# Reshaping an antibody interface on a bacterial monooxygenase

The target is an antibiotic biosynthesis monooxygenase from Leifsonia sp. LS1. Its site spans a helical stretch, neighbouring strands and a short loop, mixing hydrophobic and polar side chains.

Target sequence: MTMSTTLIATFTARAGEGATVARLIATYADVVRSEPGNERFEPFTDAEDDHRFVVVESYRDDDAFAAHLEARANADFNTELLHHIVEPASVLQFLHPAGA

The binder is an antibody Fv with a heavy chain (HC) and a light chain (LC).

Starting design: VH: EVQLQESGPSLVKPSQTLSLTCSVTGDSITDHENSWIRKFPGNKLEYMGYIDDDGDTYYHPSLKSRISITRDTSKNQYYLQLNSVTTEDTATYYCASGKLNVWGAGTTVTVSS VL: DIVLTQSPATLSVTPGDSVSLSCRASQSVQINLHWYQQKSHESPRLLIKYAMFSLSGIPSRFSGSGSGTDFTLSINSVETEDFGMYFCQQSFIDPETFGGGTKLEIK

All structures and binding outcomes here are computed rather than measured. Numbering runs sequentially along each chain, not by an antibody scheme. Binder residues carry HC or LC, and unmarked residues belong to the target. Each round is compared with the parent sequence, the best design so far.

## LC p.Asn32Tyr

What happens when LC Asn32, in CDR-L1, becomes tyrosine?

The modelled interaction gets stronger, and the swap enters the parent sequence. Asparagine has no lasting target contact, whereas tyrosine rests against Leu69 and hydrogen-bonds to Asn74. Its longer reach probably lets it serve both a greasy and a polar partner.

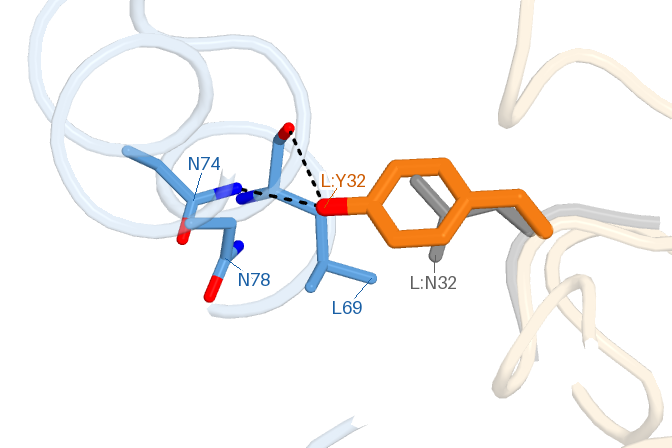
LC p.Asn32Tyr is shown near Leu69, Asn74 and Asn78, with the old side chain gray, the new one orange and target residues blue. In every panel, a dashed line is a polar contact in that particular model; only those that persist from model to model count as bonds in the text.

## LC p.Tyr32Leu and LC p.Phe53His

How does the design fare with leucine for LC Tyr32 and histidine for LC Phe53, in CDR-L2?

The pair is predicted to be very harmful and is dropped. No reliable complex emerges. Leucine cannot hydrogen-bond to Asn74, and histidine is more polar than the ring that lay against Asp62, Phe65 and Phe94, so either could be responsible.

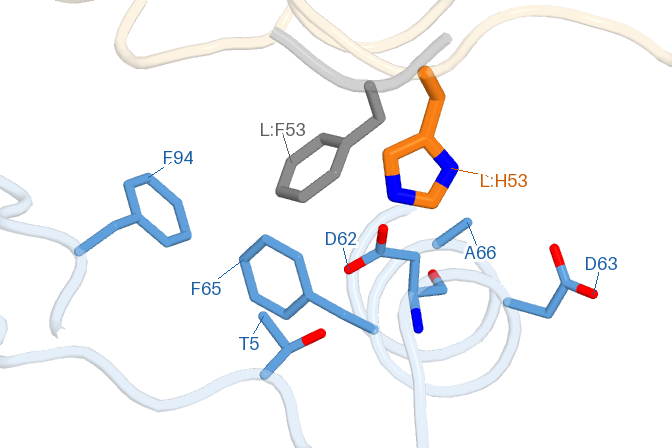
LC p.Phe53His is shown with nearby residues including Asp62, Phe65 and Phe94.

## HC p.Lys99Arg and LC p.Tyr32Phe

What follows from arginine for HC Lys99, in CDR-H3, with phenylalanine for LC Tyr32?

The modelled interaction gets much weaker, so the parent sequence stands. The binder's placement becomes uncertain. Phenylalanine lacks the hydroxyl for Asn74, and arginine may fit poorly where lysine met Glu70, but the effects cannot be separated.

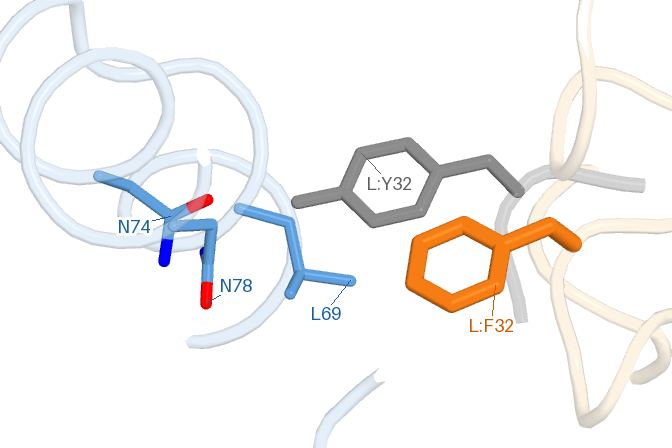
LC p.Tyr32Phe appears beside Leu69, Asn74 and Asn78.

## LC p.Met52Phe

What does an aromatic ring do in place of LC Met52, in CDR-L2?

This swap is predicted to be very harmful and is not kept. Methionine touches Phe94, while the variant has no dependable binding position. A rigid ring may be hard to accommodate beside LC Phe53.

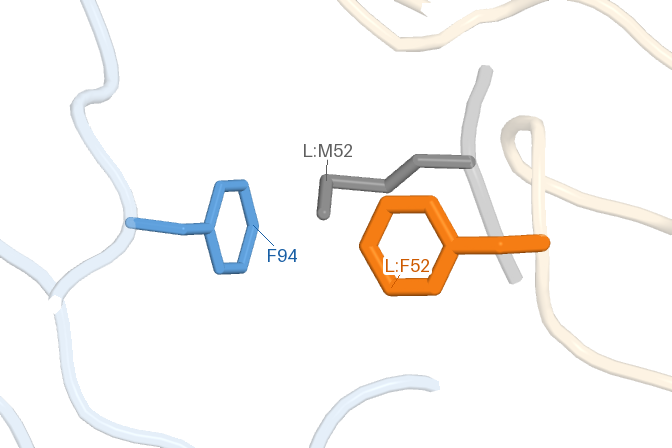
LC p.Met52Phe is drawn with Phe94.

## LC p.Ile31Ala

What comes of trimming LC Ile31, in CDR-L1, to alanine?

The modelled interaction weakens sharply, and isoleucine stays. It nestles among Phe65, Leu69, Leu92 and Phe94, whereas the alanine variant cannot be placed with confidence. A lone methyl group is probably too small for this hydrophobic patch.

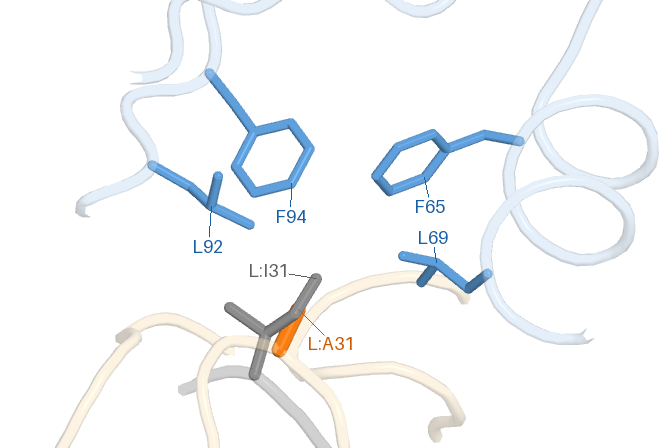
LC p.Ile31Ala is shown with Phe65, Leu69, Leu92 and Phe94.

## LC p.Tyr50Trp and LC p.Phe53Ser

How does CDR-L2 respond to enlarging LC Tyr50 while shrinking LC Phe53?

Together the swaps are predicted to do great harm, and both are discarded. The tyrosine lies along Ala66, Leu69 and Glu70 and hydrogen-bonds to Glu70, while the phenylalanine covers Asp62, Phe65 and Phe94. The variant yields no trustworthy arrangement, perhaps because tryptophan lacks the hydroxyl or serine offers too little surface.

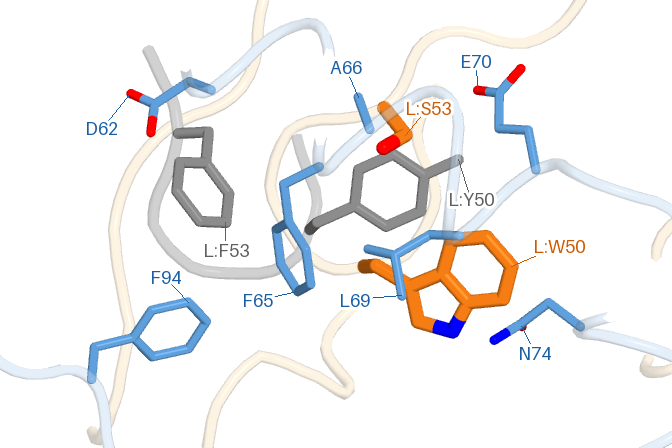
LC p.Tyr50Trp and LC p.Phe53Ser appear with residues including Phe65, Ala66, Leu69, Glu70 and Phe94.

## LC p.Met52Phe and LC p.Phe53Ile

What if LC Met52 becomes phenylalanine while LC Phe53 becomes isoleucine?

The modelled interaction gets much stronger, and both swaps are carried forward. LC Phe52 reaches Phe65 as well as Phe94, while LC Ile53 leaves those rings and sits against Asp62 and Ala66. Elsewhere, LC Ser28 eases off Pro88 and LC Ile31 loses Phe65.

Since LC p.Met52Phe alone is predicted to be harmful, its effect depends on its neighbour. Isoleucine plausibly makes room for the new ring.

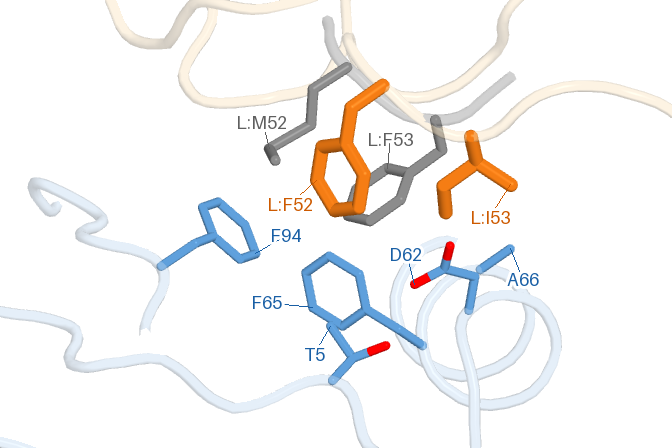
LC p.Met52Phe and LC p.Phe53Ile are drawn with Thr5, Asp62, Phe65, Ala66 and Phe94.

## LC p.Ile93Leu

Does it matter if LC Ile93, in CDR-L3, becomes leucine?

The swap is predicted to be harmless but brings no gain, so it is not adopted. Neither side chain steadily touches the target, which probably explains the indifference.

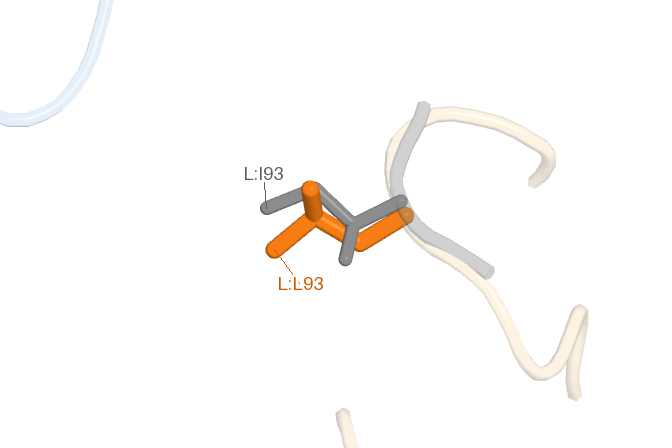
LC p.Ile93Leu is shown with no target residue close enough to draw.

## LC p.Ser28Asp and LC p.Gln30Glu

What is the effect of making both LC Ser28 and LC Gln30 acidic?

The modelled interaction gets weaker, leaving the parent sequence unchanged. In CDR-L1, aspartate leans on Pro88, which serine only grazes. Glutamine's hydrogen bond to Ser90 and contact with Leu92 give way to a glutamate that touches Ala89 and Ser90 and bonds to the Ser90 backbone. LC Ile31 regains Phe65.

These contacts do not explain the decline, though partly burying neighbouring negative charges may be costly.

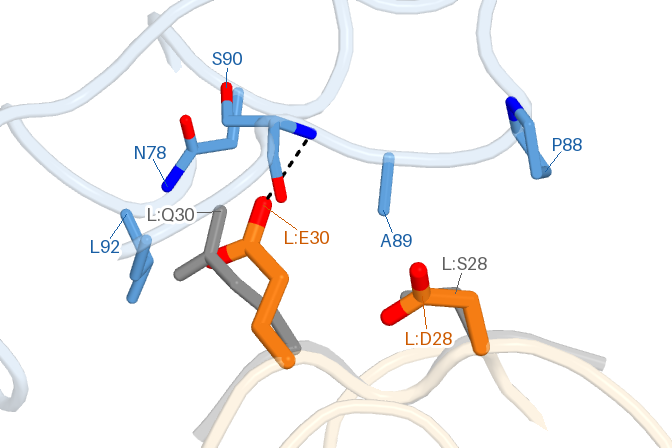
LC p.Ser28Asp and LC p.Gln30Glu appear near Pro88, Ala89, Ser90 and Leu92.

## HC p.Asp53Thr and LC p.Phe52Leu

Where does threonine for HC Asp53, in CDR-H2, lead when paired with leucine for LC Phe52?

The combination is predicted to be very harmful and is set aside. Threonine gives up a salt bridge to Arg72, and leucine keeps Phe94 but loses Phe65. LC Gln30 shifts from Leu92 to Ala89, LC Ile53 leaves Ala66, and LC Phe92 leaves Ala89. The missing charge, the missing ring or both could underlie the drop.

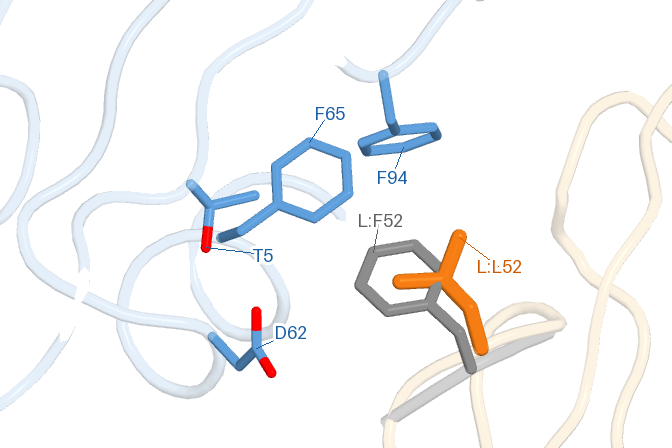
LC p.Phe52Leu is shown with Thr5, Asp62, Phe65 and Phe94.

## LC p.Ile53Leu

How does leucine compare with its isomer at LC Ile53?

The modelled interaction gets far weaker, so isoleucine remains. Both touch Asp62 and Ala66, so local contacts offer no explanation. Farther away, LC Gln30 trades its Ser90 hydrogen bond and Leu92 contact for Ala89, and LC Phe92 loses Ala89. Different branching may alter how the whole binder sits.

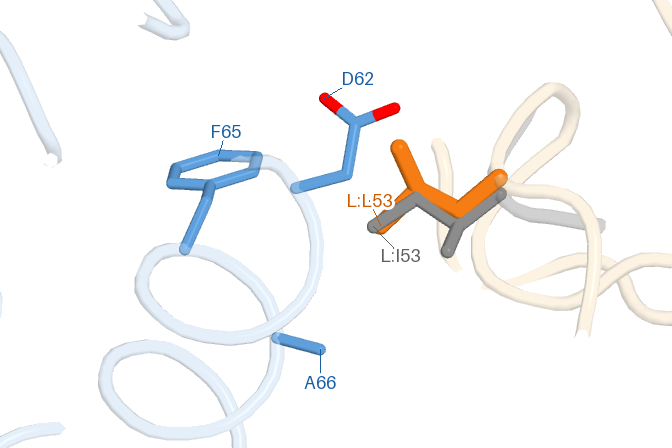
LC p.Ile53Leu is drawn beside Asp62, Phe65 and Ala66.

## LC p.Gln30Glu and LC p.Ile31Val

What results from glutamate for LC Gln30 together with valine for LC Ile31?

This pair is predicted to be helpful and joins the parent sequence. Glutamate meets Ala89 and hydrogen-bonds to the Ser90 backbone, replacing glutamine's contacts with Ser90 and Leu92. Valine keeps Leu69, Leu92 and Phe94 and adds Phe65, while LC Phe52 gains Asp62. The smaller side chain may allow closer seating, but neither swap is tested alone.

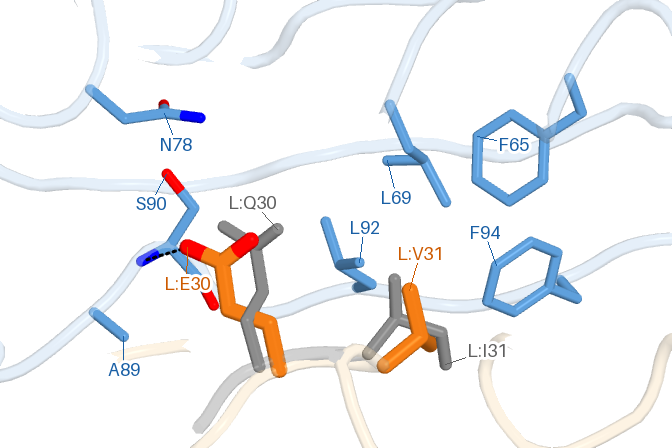
LC p.Gln30Glu and LC p.Ile31Val appear with residues including Phe65, Leu69, Ala89, Ser90, Leu92 and Phe94.

## LC p.Ser54Arg

What does a positive charge do in place of LC Ser54, in CDR-L2?

The modelled interaction is essentially unchanged, and serine stays. Neither residue holds a target contact, so the charge apparently finds no partner despite the site's acidic residues.

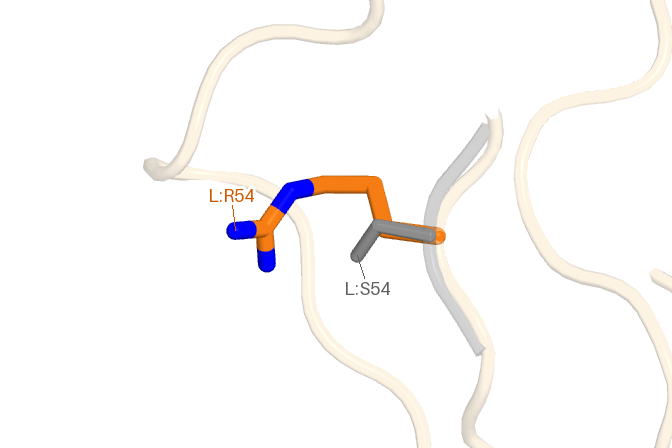
LC p.Ser54Arg appears with no target residue near enough to include.

## LC p.Tyr32Phe and LC p.Lys49Ile

What happens when LC Tyr32 becomes phenylalanine and the framework residue LC Lys49 becomes isoleucine?

The modelled interaction gets much weaker, and neither swap is kept. Phenylalanine retains Leu69 but forfeits the Asn74 hydrogen bond. Lysine only brushes Ala66 and Glu70, and isoleucine only Ala66. The lost hydroxyl is a likely cause, although removing a positive charge near Glu70 could also matter.

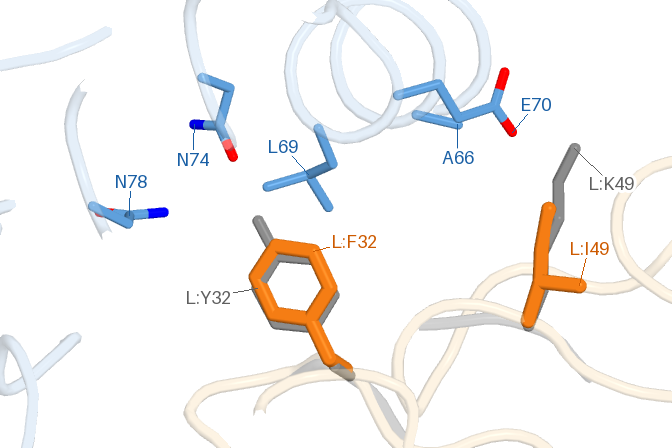
LC p.Tyr32Phe and LC p.Lys49Ile are shown with Ala66, Leu69, Glu70, Asn74 and Asn78.

## HC p.Asp53Glu

How does lengthening HC Asp53 to glutamate affect the design?

It is predicted to be harmless, with no benefit, and the parent sequence stands. In this background the aspartate has no steady target contact, and glutamate finds none either. LC Phe52 loses Asp62, seemingly at little cost.

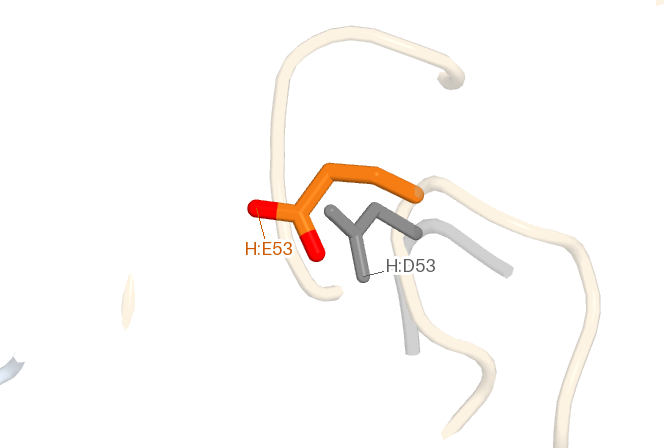
HC p.Asp53Glu is drawn with no target residue in range.

## LC p.Phe52Leu and LC p.Ile53Leu

What if leucine replaces both LC Phe52 and LC Ile53?

The double swap is predicted to be very harmful and is rejected. LC Leu52 keeps Phe94 but loses Asp62 and Phe65, LC Leu53 keeps Asp62 but loses Ala66, and LC Val31 slips off Phe65. Leucines seem to match this surface poorly despite being hydrophobic.

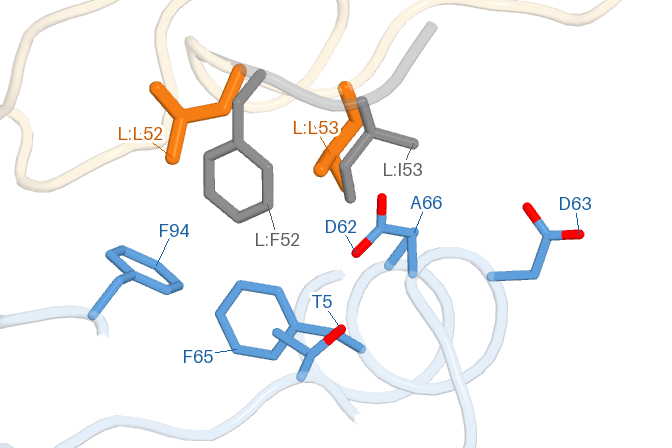
LC p.Phe52Leu and LC p.Ile53Leu appear with residues including Asp62, Phe65, Ala66 and Phe94.

## What this target wants from a binder

The best design carries LC p.Gln30Glu, LC p.Ile31Val, LC p.Asn32Tyr, LC p.Met52Phe and LC p.Phe53Ile. Its modelled interaction is much stronger than the starting design's, and its interface is confidently predicted.

Final design: VH: EVQLQESGPSLVKPSQTLSLTCSVTGDSITDHENSWIRKFPGNKLEYMGYIDDDGDTYYHPSLKSRISITRDTSKNQYYLQLNSVTTEDTATYYCASGKLNVWGAGTTVTVSS VL: DIVLTQSPATLSVTPGDSVSLSCRASQSVEVYLHWYQQKSHESPRLLIKYAFISLSGIPSRFSGSGSGTDFTLSINSVETEDFGMYFCQQSFIDPETFGGGTKLEIK

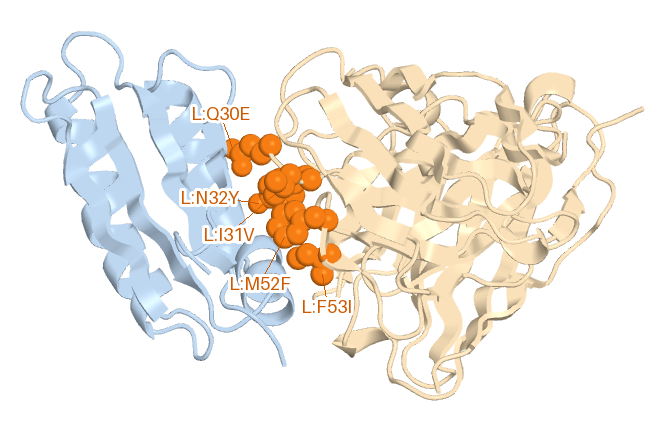
The final complex is shown with the target pale blue, the binder pale orange and side chains that differ from the start as orange spheres.

The predictions favor an interface carried by the light chain. At its centre, the branched LC Val31 meets Phe65, Leu69, Leu92 and Phe94, and the aromatic LC Phe52 lies against Phe65 and Phe94, paired with the beta-branched LC Ile53. LC Phe92, never varied, adds hydrophobic contact with Leu82 and Ala89.

Around this core, the favored design hydrogen-bonds through LC Tyr32 to Asn74, LC Tyr50 to Glu70 and LC Glu30 to the Ser90 backbone. That glutamate has support only alongside LC Val31.

The predictions argue against alanine at LC position 31, leucine at LC position 53, and phenylalanine at both LC positions 52 and 53. Less certainly, since the swaps come in pairs, they disfavor losing either tyrosine hydroxyl, replacing LC Phe52 with leucine, or placing acids at both LC positions 28 and 30. Swaps that stay out of contact change little, while at the interface, shape appears to matter as much as hydrophobicity.